# Side-chain replacements in a minibinder against a response regulatory domain

Target sequence: MAILIVEDNPTNAMILKHLARKVTDEEIVIEPDAGKALTMCHNRLFAMLIVDHILPGMSGLQFVKAIRMTSRYDEVPVVMVTADHEPGLREAARQGGVTDFLTKPVEAVAFRSLISSCLGQRPDPAALAI

Starting binder sequence: SSFLSPAERAFIKEMKKFVDSIAEHLKKRGKTERAKKVREAFEKYEEGKKNGDPEADDEFYDVLDENVGDEEAKEVLREFNQ

Computed backbone of the complex, before any changes:
Amino acid sequence: MAILIVEDNPTNAMILKHLARKVTDEEIVIEPDAGKALTMCHNRLFAMLIVDHILPGMSGLQFVKAIRMTSRYDEVPVVMVTADHEPGLREAARQGGVTDFLTKPVEAVAFRSLISSCLGQRPDPAALAI
Amino acid sequence: SSFLSPAERAFIKEMKKFVDSIAEHLKKRGKTERAKKVREAFEKYEEGKKNGDPEADDEFYDVLDENVGDEEAKEVLREFNQ
């Protein structure tokens, strides 16, 4: 299984991937283009999505809403990463299907705990192959 | 290239600036071979992305992890982001 990171800032993307690699050996895919990220989600099933709210052309919330229109993604954990303290953002994002939030700058302990929790919610891939 | 969107091209362009900053930082600390490895890995990454190589991301980030320490990364990130 793989983790998809939708982040258009390479510095932030590198930080997120570095922190995630400390807690999992899962493949980590970075895609800065929200439209291409949507296509990737339709072509393969990711174990979880990590999405920055601010993306060119399509907001992180718009991306999540689009993904939740696909039933195979109904239960996939979606973490939104944002520096944003904008009123109402968290409520709107939760209603749109975001499961968890992380505020920038991302703290290693909090991120590690969240990744482990999200990945622990999935059935063992080896058990499903049987 | 035909596989890269405007957002992906912008991402790669910004990544090059970051890689150049890391490589310069490493050279100033006498880590010239590491700086060379990081630059060469980026060139391979850029070509792989243009050709749609699915391994390009992981191969590049593996080189970064091997050759750039946590503190070096944080210091360059602070300078890069002003």
């Amino acid at each position: 299984m793989a983790i998809l990171i939708v982040e258009d800032n390479p510095t932030n993307a590198m930080i997120l991937k570095h922190l995630a690699r400390k807690v999992t050996d899962e493949e980590i895919v970075i895609e800065p283009d929200a439209g291409k990220a949507l296509t990737m989600c339709h072509n393969r099933l990711f174990a979880m999505l990590i999405v920055d709210h601010i993306l060119p052309g399509m907001s992180g919330l718009q991306f999540v809403k689009a993904i939740r229109m696909t039933s195979r993604y109904d239960e996939v954990p979606v973490v939104m990463v944002t520096a944003d303290h904008e009123p109402g953002l968290r409520e709107a994002a939760r209603q749109g299907g975001v499961t968890d939030f992380l505020t920038k700058p991302v703290e290693a302990v909090a991120f590690r705990s969240l990744i482990s929790s999200c990945l622990g919610q999935r059935p063992d891939p080896a058990a499903l192959a049987i | 290239s035909s596989f890269l969107s405007p957002a992906e091209r912008a991402f790669i362009k910004e990544m090059k600036k970051f890689v150049d900053s890391i490589a310069e930082h490493l050279k100033k600390r006498g880590k010239t071979e590491r700086a060379k490895k990081v630059r060469e890995a980026f060139e391979k990454y850029e070509e792989g992305k243009k050709n749609g190589d699915p391994e390009a991301d992981d191969e590049f980030y593996d080189v970064l992890d091997e050759n750039v320490g946590d503190e070096e990364a944080k210091e360059v990130l602070r300078e890069f982001n002003q």

The target was a response regulatory domain-containing protein, and the binder was an 82-residue helical design. The site centered on the target's helical stretch from P10 to K22, flanked by target D8, N9, I30 and P32 and by the target segment from K104 to R112. The binder faced it with helices 1, 3 and 4.

All structures and effects on binding were computed, not measured, and are best read as plausible estimates. Each mutant was made from and compared with the current lead, the best design up to that point. Below, target residues are labeled as such, and all others belong to the binder.

## Helix 1 near target P10

F11L reduced predicted binding relative to the starting design. F11, in helix 1, had rested against target D8, N9, P10, A13, I30 and P32, whereas the leucine mutant could not be placed reliably on the target. The smaller, branched side chain probably covered this patch less well than a flat ring.

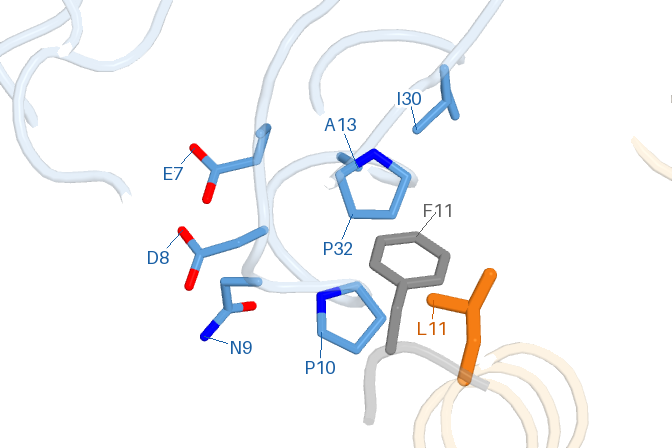
F11L, with the old side chain in gray, the new one in orange, and target E7, D8, N9, P10, A13, I30 and P32 in blue. These views use one predicted model apiece and draw its polar contacts as dashes; the description keeps to bonds found in a majority of the models.

M15F was disfavored by the calculation. M15, one turn along helix 1, had touched target P10, and with phenylalanine there the binding mode became uncertain. A rigid ring may have fitted poorly where a flexible chain had been.

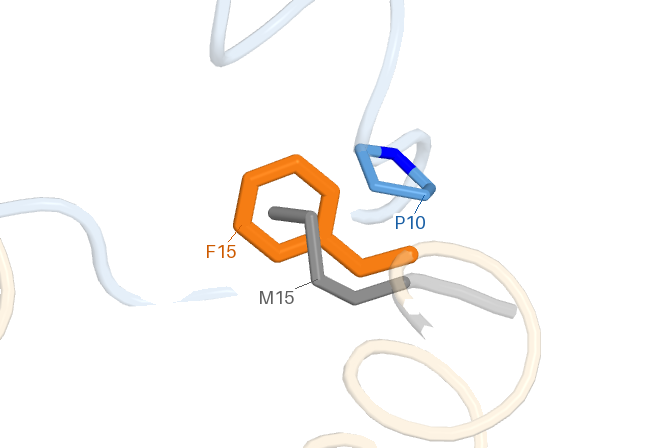
M15F beside target P10.

M15E greatly improved predicted binding and became the current lead. E15 lay against target M14 instead of target P10. F18 gained a contact with target I15, V19 met target M14, and D57 formed a salt bridge with target K17. Meanwhile, S5 and A7 left target D33, and E8 no longer sat near the like charge of target E31. The benefit therefore seemed to come from a resettling of the interface, as the glutamate formed no salt bridge itself.

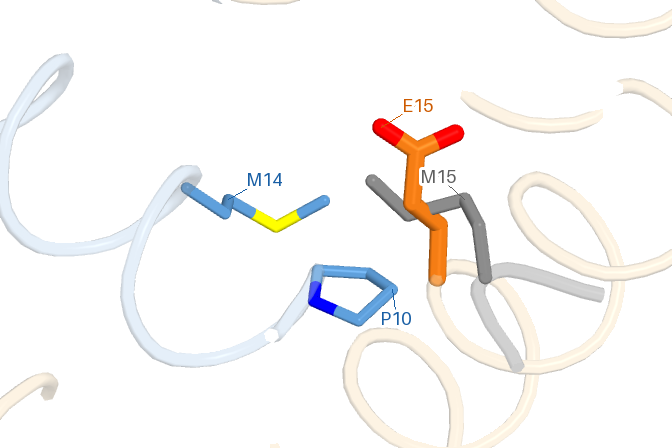
M15E with target P10 and M14.

## Helix 3 near target R21

With D58P, predicted binding fell. In the current lead, D58 of helix 3 formed a salt bridge with target R21, which the proline only grazed. L64 gained a contact with target H18, but this apparently did not offset the lost charge pair or proline's tendency to disturb a helix.

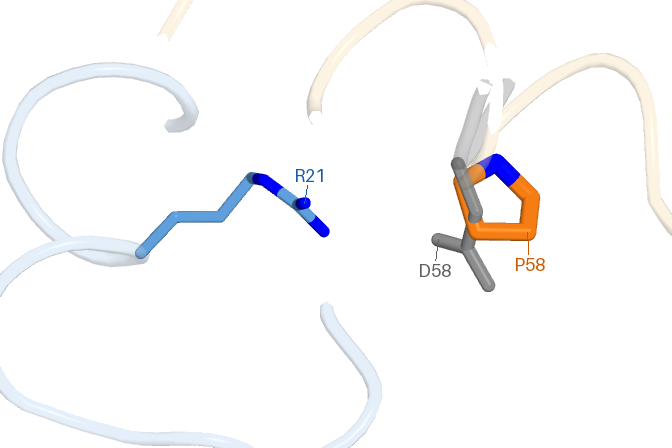
D58P beside target R21.

## Helix 1 across target P10, M14 and I30

The calculation strongly disfavored E15R. The glutamate had leaned on target M14, while the arginine mutant had no dependable placement. Arginine both reverses the charge and adds length, and either change could have upset the arrangement adopted with E15.

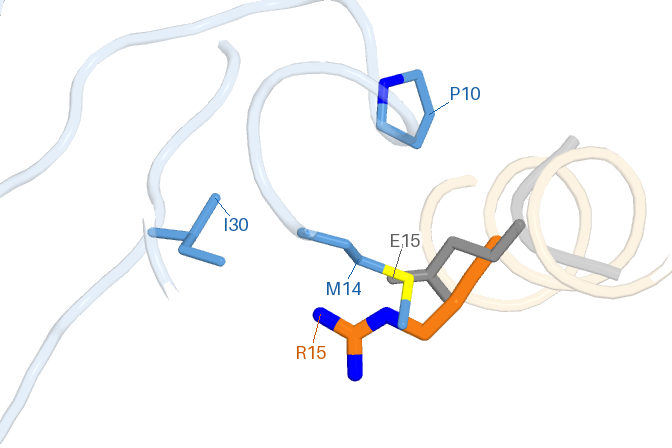
E15R with target P10, M14 and I30.

E14H sharply reduced predicted binding. E14, also in helix 1, had contacted target P10, and the histidine mutant gave no well-defined complex. That contact alone did not explain so large a loss, although a ring may have been awkward beside the rigid proline.

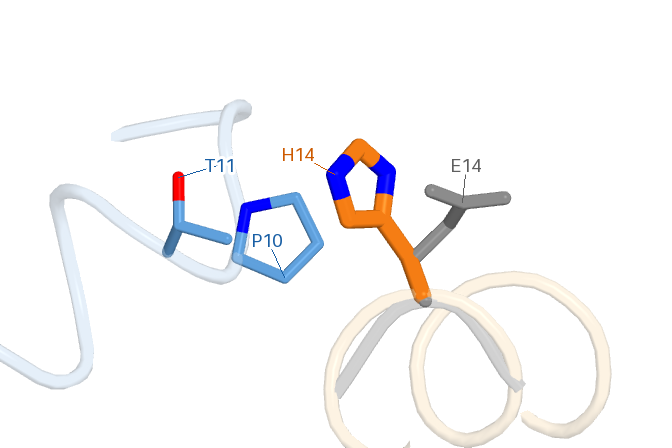
E14H near target P10 and T11.

F11W was favored by the calculation, making M15E+F11W the current lead. After M15E, the reach of F11 had narrowed to target P10 and P32. Tryptophan kept those contacts and extended over target D8, N9, A13 and I30. Its broad indole ring plausibly suited this patch, since proline and other aliphatic side chains pack well against aromatic faces.

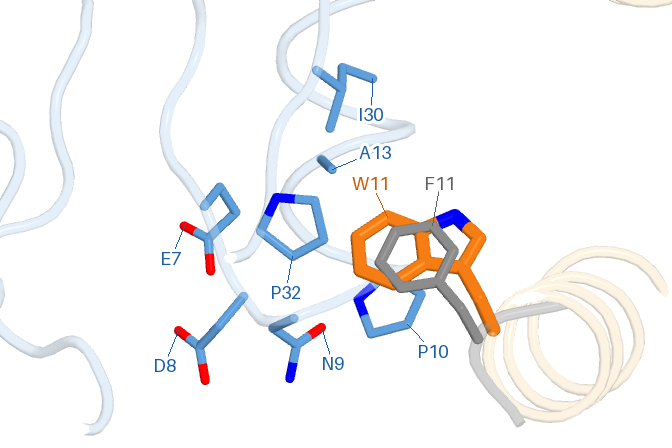
F11W among target E7, D8, N9, P10, A13, I30 and P32.

## The charged surfaces of helices 3 and 4

Predicted binding was greatly reduced by D65T. D65, in helix 3, had formed a salt bridge with target R21, whereas threonine simply touched target K22. L64 also lost its contact with target M14, as did D70 with target L19. The charge pair may thus have helped hold neighboring parts of the binder against the target helix.

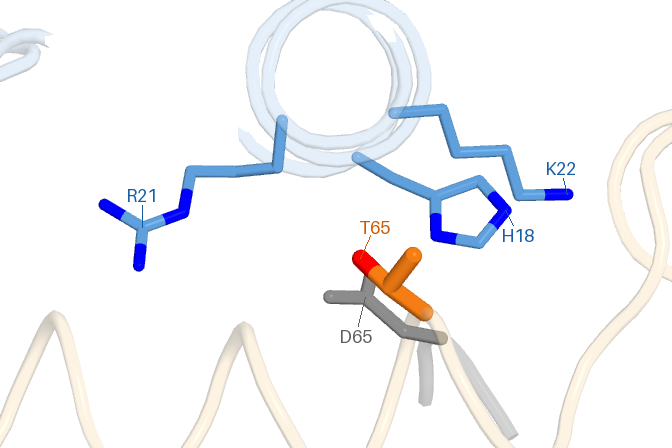
D65T with target H18, R21 and K22.

K74R left predicted binding essentially unchanged and was not kept. K74, in helix 4, had formed a salt bridge with target E107, and arginine stayed in contact without forming one. That pairing probably contributed little.

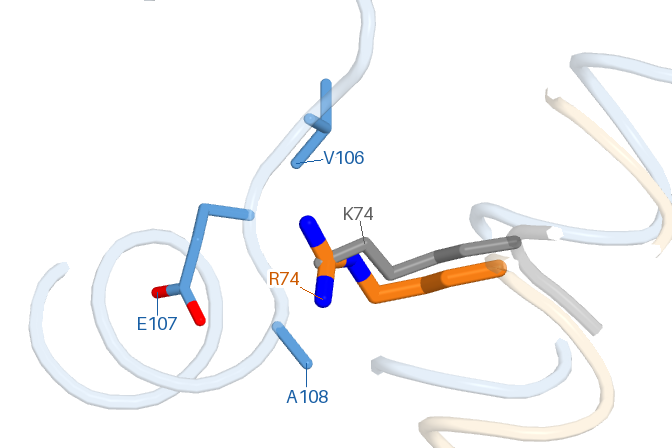
K74R near target V106, E107 and A108.

D70S was about neutral in the calculation, so the aspartate stayed. D70, in helix 4, had contacted target L19 and A108 and formed salt bridges with target K22 and R112. Serine scarcely reached any of them, while D65 gained a backbone hydrogen bond with target K22. Either that bond compensated, or the salt bridges were worth little, as is common where water competes for the charges.

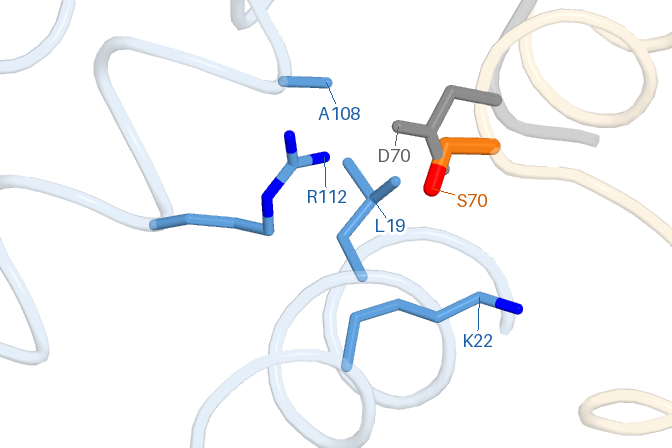
D70S with target L19, K22, A108 and R112.

## Helix 1 along target P10 to I15

F18S improved predicted binding, and M15E+F11W+F18S became the current lead. F18, in helix 1, had lain against target T11, M14 and I15. Serine still touched target T11 and M14 and added a hydrogen bond to the threonine. I22 now met target I15, and both L64 and V68 met target H18. In exchange, D70 lost its contact with target L19 and its salt bridge with target K22, and K74 lost its bridge with target E107. The small polar side chain may have let the surrounding helices seat more closely.

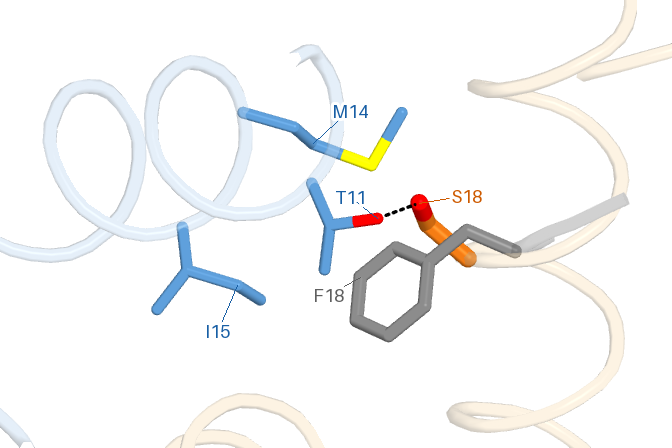
F18S with target T11, M14 and I15.

W11M was disfavored by the calculation. Tryptophan had spanned target D8, N9, P10, A13, I30 and P32, but methionine made no consistent contact, although N81 newly touched target K104. Together with the leucine mutant, this suggested that position 11 needed a broad aromatic surface and that hydrophobicity alone was insufficient.

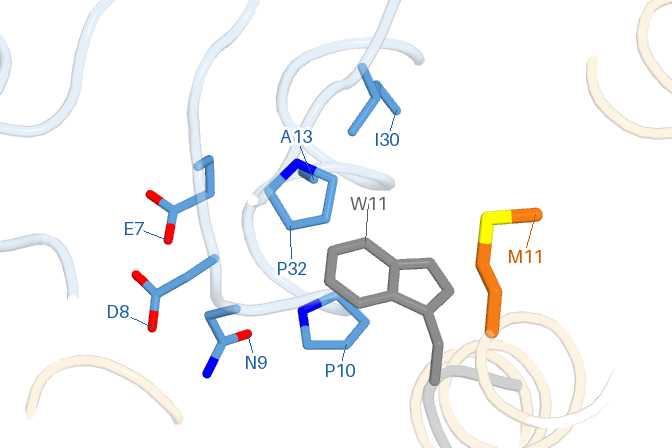
W11M among target E7, D8, N9, P10, A13, I30 and P32.

E8Q made no appreciable difference to predicted binding and was set aside. By this stage, E8 in helix 1 had no persistent contact with the target, and neither did glutamine. Removing the charge presumably had little to act on.

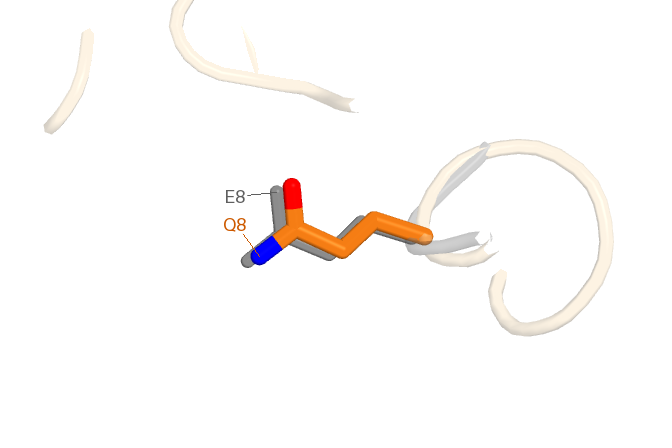
E8Q, with no target residue near enough to be drawn.

E14I was strongly disfavored by the calculation. Where glutamate had rested on target P10, isoleucine left the binder's position unresolved. Its nonpolar bulk, branching close to the backbone, may have been unsuitable, but there were no reliable new contacts to confirm this.

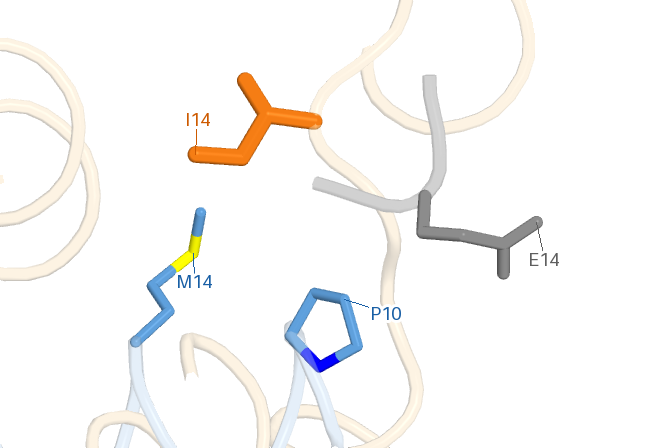
E14I laid onto the earlier design's pose, with target P10 and M14.

## Helices 4 and 1 at the margins of the site

Predicted binding was about the same with F80N, which was not carried forward. F80, in helix 4, had touched target T11. Asparagine kept that contact and formed hydrogen bonds with target N9 and N12, while S18 gained one to the backbone of target T11. However, N81 lost its hydrogen bond to target N12, so the polar gains may have been balanced by this loss and by removal of the ring.

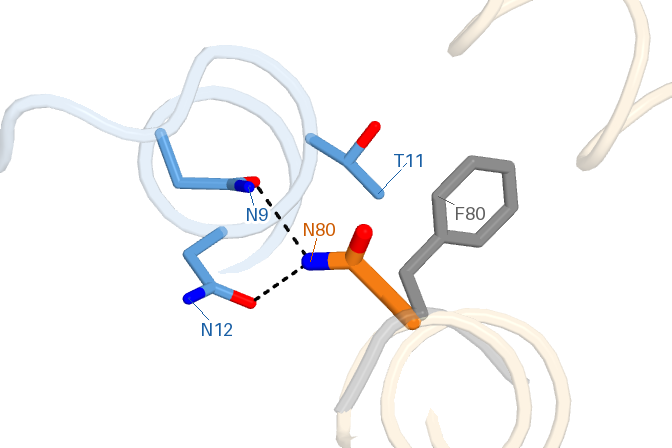
F80N with target N9, T11 and N12.

D70W reduced predicted binding. In the current lead, D70 touched target A108 and formed a salt bridge with target R112. Tryptophan spread over target L19, K22, V23, A108 and R112, and A73 reached target L19, but the bridge at position 70 disappeared, as did that between D58 and target R21. Since serine had been tolerated in an earlier lead, added bulk seemed a likelier cause than the missing charge alone.

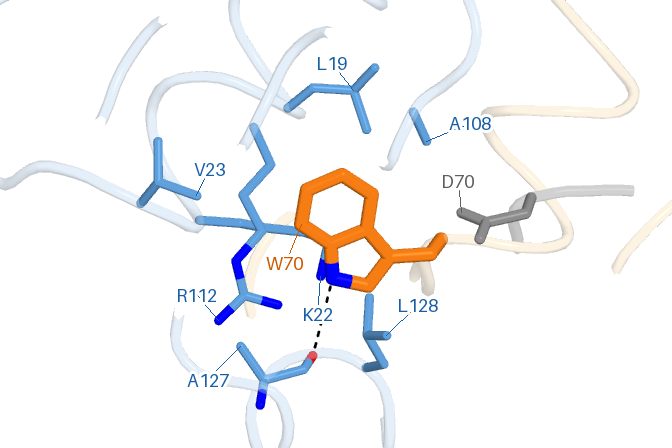
D70W with target residues including L19, K22, V23, A108 and R112.

E14N left predicted binding roughly unchanged, and E14 was retained. Asparagine in helix 1 contacted target P10 as glutamate had. A negative charge therefore appeared unnecessary here, and the losses with histidine and isoleucine more likely reflected shape or polarity.

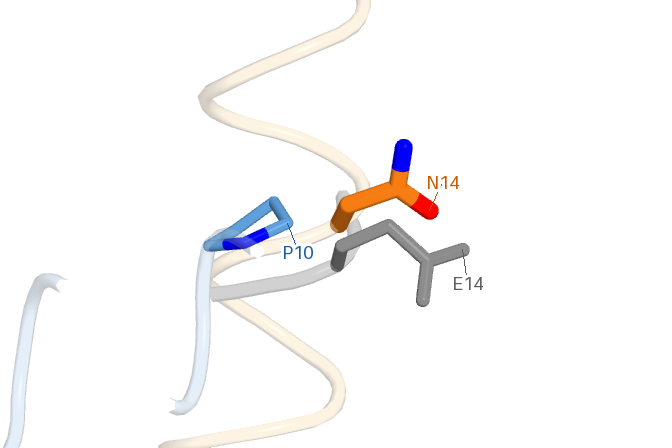
E14N beside target P10.

## The interface as a whole

The best design was M15E+F11W+F18S, whose predicted binding was greatly improved over the start and whose interface was modelled with confidence.

Final binder sequence: SSFLSPAERAWIKEEKKSVDSIAEHLKKRGKTERAKKVREAFEKYEEGKKNGDPEADDEFYDVLDENVGDEEAKEVLREFNQ

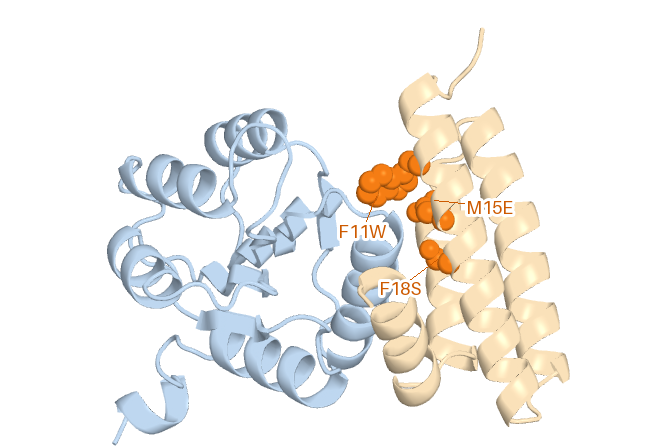
The final complex, with the target in pale blue, the binder in pale orange and side chains that differ from the start as orange spheres.

On helix 1, the predictions favored a large aromatic residue at position 11, covering the patch around target P10, I30 and P32. They preferred glutamate at position 15, against target M14, and a small hydrogen-bonding serine at position 18, beside target T11. Position 14 accepted the polar, ring-free side chains of glutamate and asparagine.

On helix 3, they favored keeping the aspartates at positions 58 and 65, which joined D62 around target R21. Largely nonpolar contacts completed the modelled interface, although these positions were not varied: V19, F60 and Y61 met target M14; I22, V76 and L77 met target I15; and L64 and V68 met target H18.

The predictions were indifferent to E8Q, D70S, K74R and F80N. They argued against leucine or methionine at position 11, histidine or isoleucine at 14, phenylalanine or arginine at 15, proline at 58, threonine at 65 and tryptophan at 70. Overall, they favored aromatic breadth at position 11, polar side chains over the next turns of helix 1, and acidic partners for target R21.